# Editing a minibinder against a pyridoxamine 5'-phosphate oxidase family protein

The starting design is an 87-residue minibinder that lays three helices against its target, a pyridoxamine 5'-phosphate oxidase family protein from Microbacteriaceae. Every structure and outcome here is a computed prediction of the interface, not a measurement.

Target sequence: MNSTADLPEWSAQGPVVELSEETCWSLIAGAGIGRLGVVIGEQPEIFPVNYFADGETVVFRSAEGTKLRGIVADRLVVFEVDSVGEFHNWSVSVKGAAEVMGPAYANRAAEDALPPWHPVTEYNFVEIRPSSITGRQFEHHLNAVRRSDDGTLSPEL

Starting binder: MPPDDDFSEEEIRRRERRRMRFLMRRVEQFEEAERAGRAAEFIENFQNPPGFQQFAAFARYLKRRGFPREYRERLDRLLRRVRRRFE

Backbone model:
Amino acid sequence: MNSTADLPEWSAQGPVVELSEETCWSLIAGAGIGRLGVVIGEQPEIFPVNYFADGETVVFRSAEGTKLRGIVADRLVVFEVDSVGEFHNWSVSVKGAAEVMGPAYANRAAEDALPPWHPVTEYNFVEIRPSSITGRQFEHHLNAVRRSDDGTLSPEL
Amino acid sequence: MPPDDDFSEEEIRRRERRRMRFLMRRVEQFEEAERAGRAAEFIENFQNPPGFQQFAAFARYLKRRGFPREYRERLDRLLRRVRRRFE
């Protein structure tokens, strides 16, 4: 169900609905690829990560060599996932502290989680404990919005 | 190299129990979506095969760790439904 009743939120992309925390967790719980953002020194960096979300944390692997592990350990990070599909257009951001899980835990999880095509002998999981989770959902009614509007909207700056 | 700090068994079990409850809730949400005729909508959020493989392996791990028996076949049915999306 869309929330197009609030016309002041209208845009060329259509109405935007801010999502509850519970809905955000449900949307990203499907596992996939997300983007991990960190600041190294003064430089922002973005890394694609395969992740799993368990309703309270976001978990992803640190690959062999642990460069990402060293980067994210004990740091504040941002994690973002979006989707454009037949039913859903949304974006969710998770901010929080990253914690590296120990090798014994990682080894047991890795044996069950690894793709069968590649032998990898050492992984660490990284867990993000959120301080916030926010999200937005966009309407998937392209014909309705575009037909009733000539596309003249003020850009957001 | 020194270990990156093993969690205690108690801490590992706490995380496992939390994640088991999460999987049980996901099963229930899928069944609710099925009853509403919205199973395809629920499944769409499994965005790609590598992410699904990771989710399935994690579920397999939790089954070995004691995932409740009354949810096991229901979870397997969800996993089979998602797998069909990627075939």
């Amino acid at each position: 169900m869309n929330s197009t009743a609030d016309l002041p939120e209208w845009s060329a992309q259509g109405p935007v609905v801010e999502l509850s925390e519970e809905t955000c967790w449900s949307l990203i719980a499907g596992a996939g690829i997300g983007r991990l953002g960190v600041v190294i020194g003064e430089q922002p960096e973005i890394f694609p990560v395969n992740y799993f979300a368990d309703g309270e944390t976001v978990v992803f692997r640190s690959a062999e060599g642990t460069k990402l592990r060293g980067i994210v350990a004990d740091r504040l990070v941002v994690f973002e996932v979006d989707s454009v599909g037949e039913f859903h257009n949304w974006s969710v951001s998770v901010k929080g502290a990253a914690e590296v899980m120990g090798p014994a835990y990682a080894n047991r999880a890795a044996e069950d989680a690894l793709p069968p095509w590649h032998p990898v002998t050492e992984y660490n999981f990284v867990e993000i404990r959120p301080s916030s989770i926010t999200g937005r959902q966009f309407e998937h009614h392209l014909n309705a919005v575009r037909r009733s509007d000539d596309g003249t909207l003020s850009p957001e700056l | 190299m020194p270990p990156d700090d093993d969690f205690s068994e108690e801490e590992i079990r706490r995380r496992e129990r939390r994640r088991m409850r999460f999987l049980m809730r996901r099963v229930e949400q899928f069944e609710e979506a099925e009853r509403a005729g919205r199973a395809a909508e629920f499944i769409e959020n499994f965005q790609n095969p590598p992410g699904f493989q990771q989710f399935a392996a994690f579920a397999r791990y939790l089954k070995r760790r004691g995932f409740p028996r009354e949810y096991r076949e229901r979870l397997d049915r969800l996993l089979r439904r998602v797998r069909r999306r990627f075939e």

On the binder's first helix, Arg15, Arg18 and Arg19 form salt bridges with acidic target residues, including Asp54, Glu56 and Glu127. The second helix meets the target's stretch from Gly85 to His88. The third rests on the target's Phe52 and the helix bearing Arg108, Asp112 and Ala113. All edits are to the binder, and each variant is built on and compared with the best design so far.

## 1. I12V

Ile12, in the first helix, packs against the target's Tyr105. Should I12V be considered a gain-of-binding variant?

Prediction: No, modelled binding is about the same. Valine, one carbon smaller, gives up Tyr105 and only grazes the target's Arg108, suggesting that the original contact contributes little. The edit is not kept.

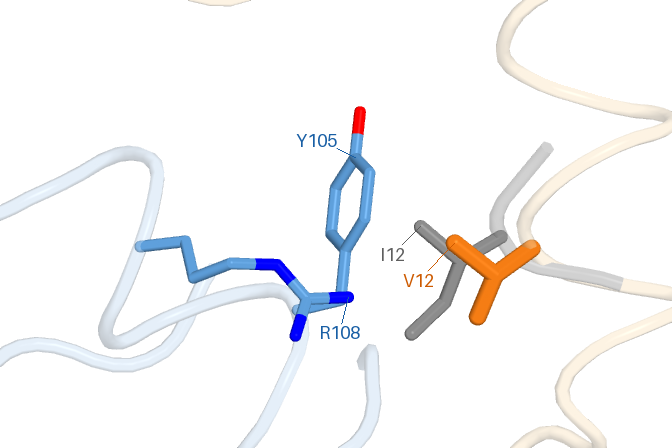
The I12V edit with the target's Tyr105 and Arg108, showing the old side chain in gray, the new one in orange and target residues in blue. The close-ups each come from a single predicted structure, whose polar contacts are dashed; only those that persist from model to model count as bonds in the text.

## 2. P3M

Pro3 lies in the binder's opening loop and has no lasting contact with the target. Is P3M expected to keep, gain or lose binding?

Prediction: Likely to keep it. Methionine finds no stable partner either. Elsewhere, the binder's Glu9 gains a salt bridge to the target's Arg108, while its Ala57 leaves the target's Asp112. The starting design stays.

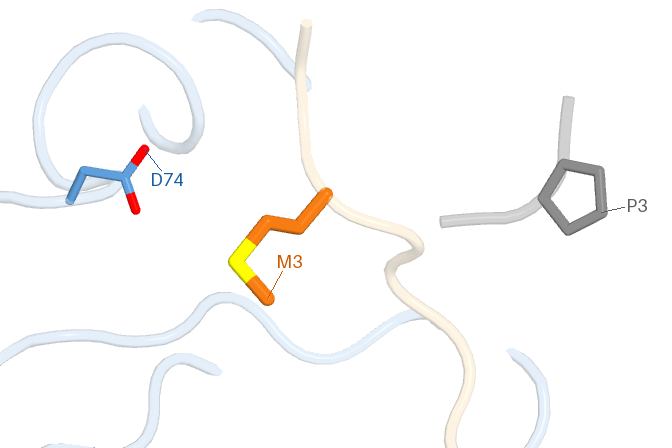
P3M with the target's Asp74, the old binder overlaid on the new pose.

## 3. R26K

Arg26, in the first helix, packs against the target's Ala29. In the computational model, does R26K tighten or loosen the complex?

Prediction: It loosens the modelled complex. Lysine hydrogen-bonds to the target's Ser26, including its backbone, but the Ala29 packing goes, as does the bond from the binder's Arg60 to the target's Asp112 backbone. Nonpolar packing may be worth more here than exposed hydrogen bonds, which compete with water. The edit is dropped.

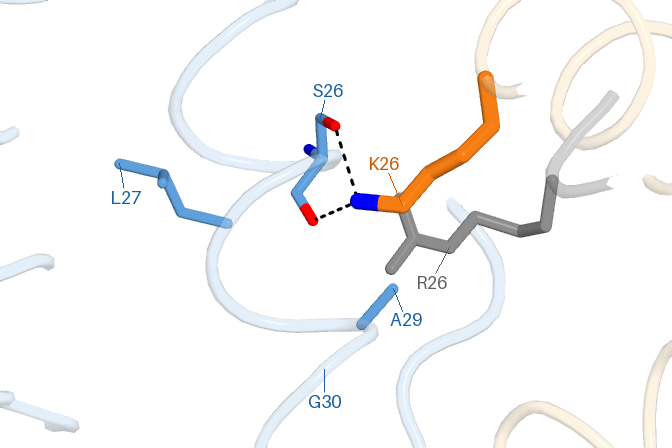
R26K beside the target's Ser26, Leu27, Ala29 and Gly30.

## 4. R15N and R26W

Arg15 forms salt bridges with the target's Glu99 and Glu127, close to the like-charged Arg129, while Arg26 rests on the target's Ala29. Is the variant with R15N and R26W predicted to be the better binder?

Prediction: No, it is predicted to be far worse. It cannot be placed reliably on the target, so its contacts are unknown. Asparagine cannot form arginine's salt bridges, and tryptophan may be too bulky, but the two effects cannot be separated. Neither edit is kept.

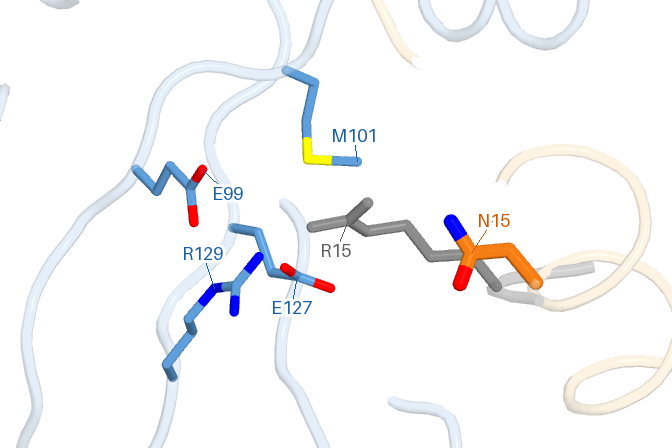
R15N with the target's Glu99, Met101, Glu127 and Arg129.

## 5. E41A and E44K

In the second helix, Glu41 and Glu44 both touch the target's Phe87 and hydrogen-bond to His88. Glu44 also packs on Gly85 and bonds to the backbone from Glu86 to His88. Should E41A with E44K count as a gain-of-binding variant?

Prediction: No, it is expected to lose binding, and its position on the target is uncertain. Neither new side chain can accept hydrogen bonds as glutamate does, which may undo this anchor, though either edit could be responsible. Both are dropped.

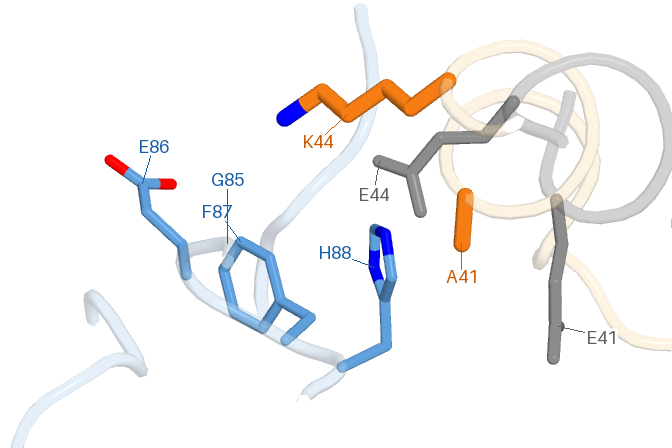
E41A and E44K beside the target's Gly85, Glu86, Phe87 and His88.

## 6. P3E

Pro3 makes no persistent target contact. Would P3E be expected to keep, gain or lose binding?

Prediction: Likely to keep it. Glutamate, like methionine, stays unengaged, and contacts gained and lost elsewhere appear to balance. This position probably lies outside the working interface. The starting design stays.

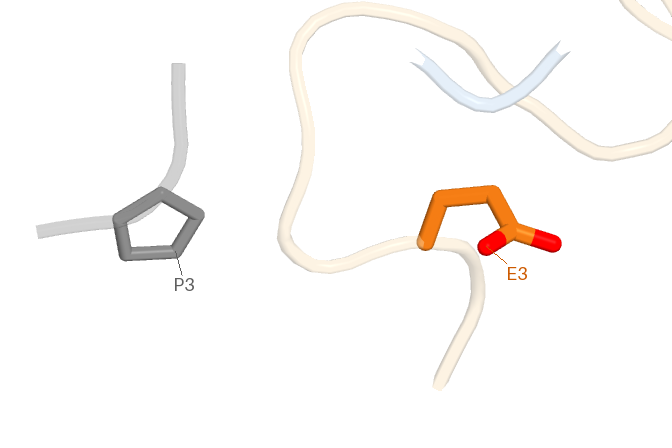
P3E with the old binder overlaid on the new pose and no target residue near enough to draw.

## 7. R26M

Arg26 lies against Ala29 on a target helix. Does R26M tighten or loosen the computed complex?

Prediction: It tightens the modelled complex greatly. Methionine packs on both Ser26 and Ala29 of the target. The binder shifts and its Phe22 reaches the target's Trp25, although its Arg18 loses a salt bridge to the target's Asp54. A flexible, uncharged side chain probably suits this patch better than arginine or lysine. R26M is carried forward in the new best design so far.

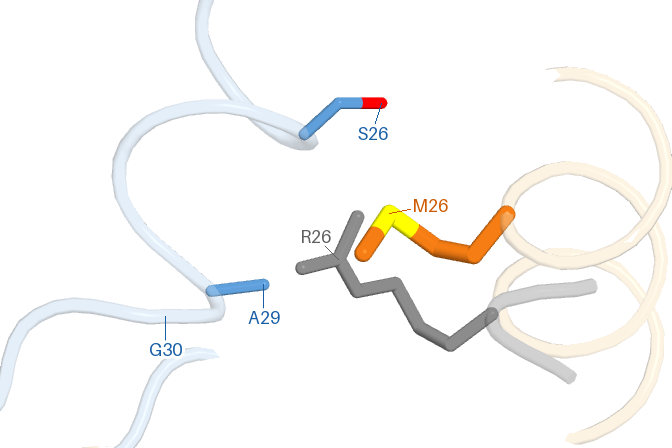
R26M with the target's Ser26, Ala29 and Gly30.

## 8. F58S

Phe58, in the third helix, packs against the target's Phe52 and Asp54. Is F58S predicted to be the better binder?

Prediction: No, it is predicted to be much worse. Serine holds no lasting contact, and the binder's Phe55 and Tyr61 lose their packing on the target's Ala29 and Ala109, respectively. Removing the ring likely leaves a gap that unsettles this face of the helix. Phe58 stays.

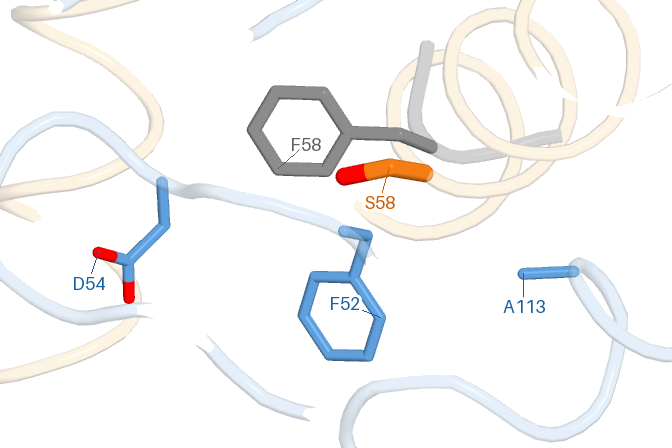
F58S with the target's Phe52, Asp54 and Ala113.

## 9. Q54T

The binder's Gln54, in the third helix, brushes the target's Ala31, Gly32, Asn50, Tyr51, Ala113 and Leu114. Should Q54T be considered a gain-of-binding variant?

Prediction: No, it loses binding in the model. Threonine packs on the target's Phe52 and Ala113, but the binder's Gln47 loses its hydrogen bond to the target's Asp82 backbone. In this setting, that loss may outweigh the new packing. The edit is not kept here.

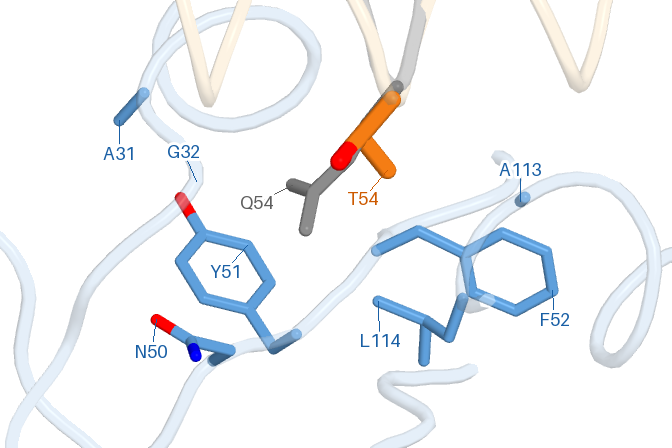
Q54T among target residues including Ala31, Asn50, Phe52 and Ala113.

## 10. P50R

Pro50, early in the third helix, has no stable contact with the target. Is P50R expected to keep, gain or lose binding?

Prediction: Likely to gain binding. Arginine only skims the target's Asn50, so the contacts do not explain the gain well. Replacing rigid proline may let the local backbone settle differently. P50R joins R26M in the best design so far.

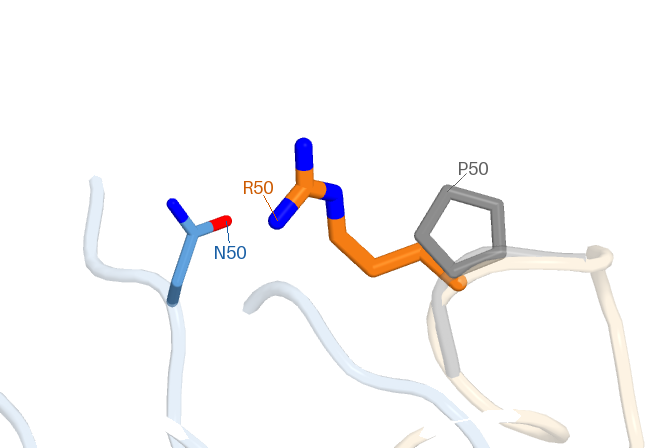
P50R beside the target's Asn50.

## 11. Q54T

With Arg50 in place, the binder's Gln54 packs against the target's Ala113. In the model, does Q54T tighten or loosen this complex?

Prediction: It loosens the modelled complex greatly. The binder shifts, and threonine lands on the target's Ala31. The binder's Phe46 and Ala57 come away from the target's Gly30 and Asp112, respectively. The shorter, branched side chain seems to seat the helix less well in this background. The edit is dropped.

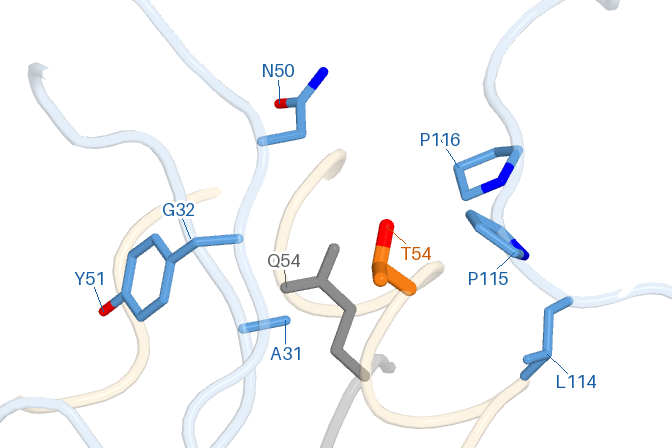
Q54T among target residues including Ala31, Gly32, Tyr51 and Leu114.

## 12. F52L

The binder's own Phe52, in the third helix, only grazes the target's Gly30. Is F52L predicted to be the better binder?

Prediction: No, it is predicted to be comparable. Leucine makes the same faint contact. The binder's Asn45 gains a hydrogen bond to the target's Trp90, while its Phe55 leaves the target's Ala29. The ring seems dispensable at this marginal position, but the edit is not kept.

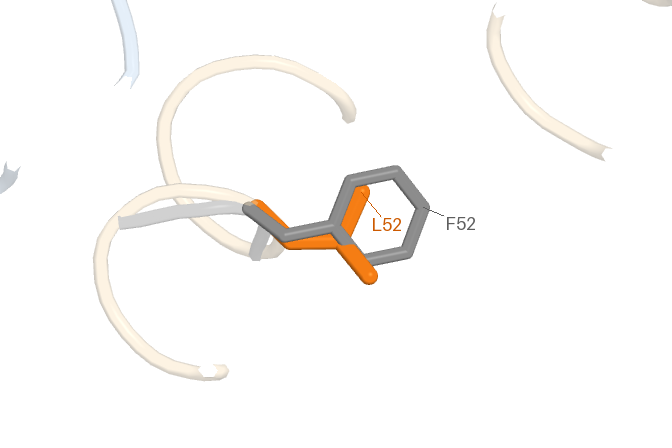
F52L, with no target residue near enough to draw.

## 13. R19N

Arg19, in the first helix, packs against the target's Asp54 and forms a salt bridge with it. Should R19N be considered a gain-of-binding variant?

Prediction: No, a large loss of binding is predicted, and no dependable placement emerges. Asparagine may be too short to stay engaged with Asp54, though no contacts are available to confirm this. The edit is dropped.

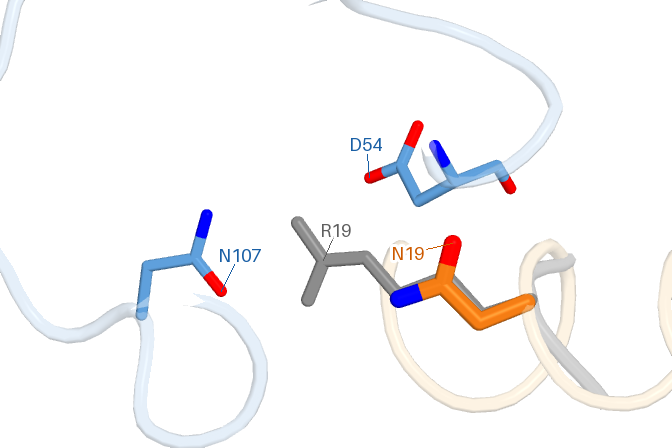
R19N with the target's Asp54 and Asn107, the variant overlaid on the earlier design's pose.

## 14. R19Q and Q54T

The binder's Arg19 packs and pairs with the target's Asp54, and its Gln54 rests on the target's Ala113. Are R19Q and Q54T together expected to keep, gain or lose binding?

Prediction: Likely to gain binding. Gln19 still packs on the target's Asp54 and hydrogen-bonds to both it and Asn107, while Thr54 packs on the target's Phe52 and Ala113. The binder's Ile12 and Arg15 gain packing on the target's Arg108 and Asn107, respectively.

Glutamine is one carbon longer than asparagine, so reach may matter more than charge at position 19. Q54T alone fares far worse on the same design, and R19Q is not tested alone, so the gain could come from glutamine or from the combination. Both edits are carried forward.

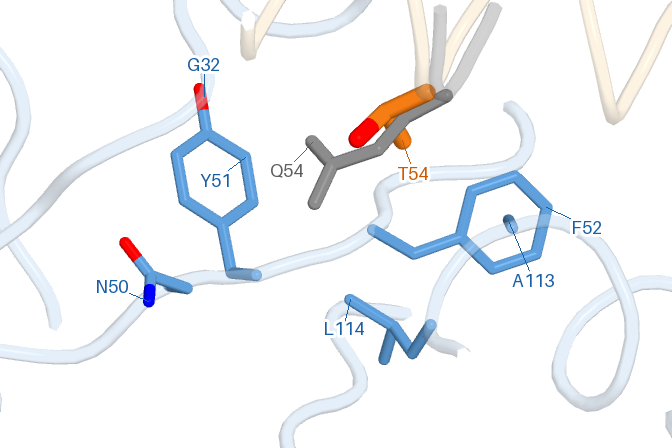
Q54T among target residues including Tyr51, Phe52, Ala113 and Leu114.

## 15. A36S and Q47R

Ala36, in the first helix, has no lasting target contact. Gln47, in the loop before the third helix, packs on the target's Ala31 and Ser83 and hydrogen-bonds to the Asp82 backbone. In the model, do A36S and Q47R tighten or loosen the complex?

Prediction: They loosen the modelled complex greatly. Neither new residue holds a contact, the binder shifts, and its Arg15 loses a salt bridge to the target's Asp54. Losing the Gln47 contacts is the likelier cause, but neither edit is tested alone. Both are dropped.

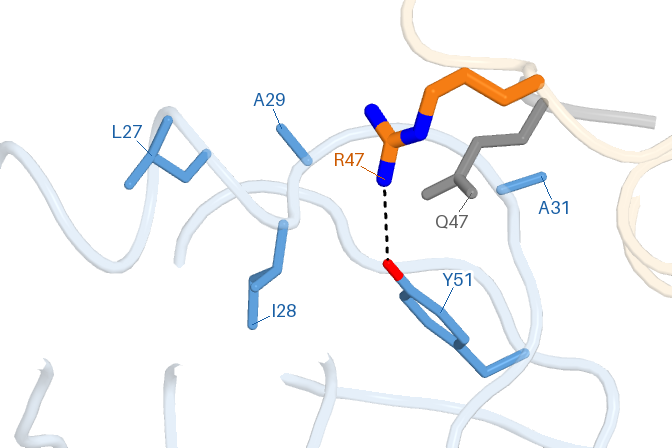
Q47R with target residues including Leu27, Ala31 and Tyr51, the old binder overlaid on the new pose.

## What the predictions favor

The best design overall carries R19Q, R26M, P50R and Q54T. It is predicted to bind far better than the starting design, with a confidently modelled interface.

Its sequence: MPPDDDFSEEEIRRRERRQMRFLMRMVEQFEEAERAGRAAEFIENFQNPRGFQTFAAFARYLKRRGFPREYRERLDRLLRRVRRRFE

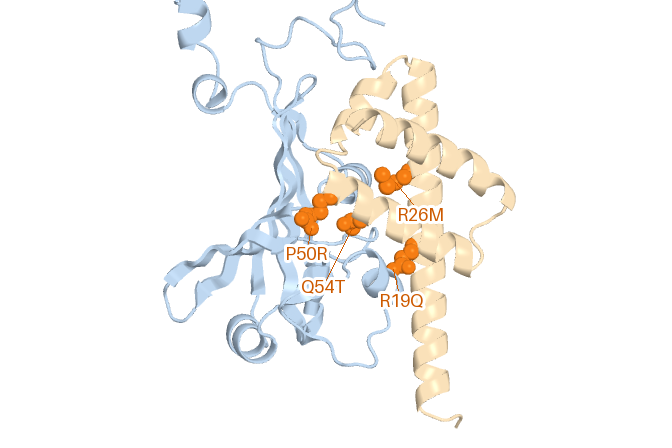
The whole final complex, with the target in pale blue, the binder in pale orange and side chains that differ from the start as orange spheres.

The predictions favor nonpolar packing at two sites. The binder's Met26, alongside Phe22, covers the target helix around Ser26 and Ala29, and its aromatic Phe58 meets the target's Phe52, Asp54 and Ala109. Lysine at binder position 26 and serine at 58 are best avoided.

The target's acidic Asp54, Glu56 and Glu127 appear to want long polar partners: arginines at binder positions 15 and 18, and arginine or glutamine, rather than asparagine, at 19. The binder's Glu41 and Glu44 hold the target stretch around Phe87, and its Gln47 bonds to the target's Asp82 backbone. These look worth preserving, although they, like Arg15, are tested only in paired edits.

Arginine is favored over proline at binder position 50, for unclear reasons. Threonine at 54 appears in a better design only alongside Gln19 and is best avoided as a lone edit. The changes tried at binder positions 3, 12 and 52 make little predicted difference.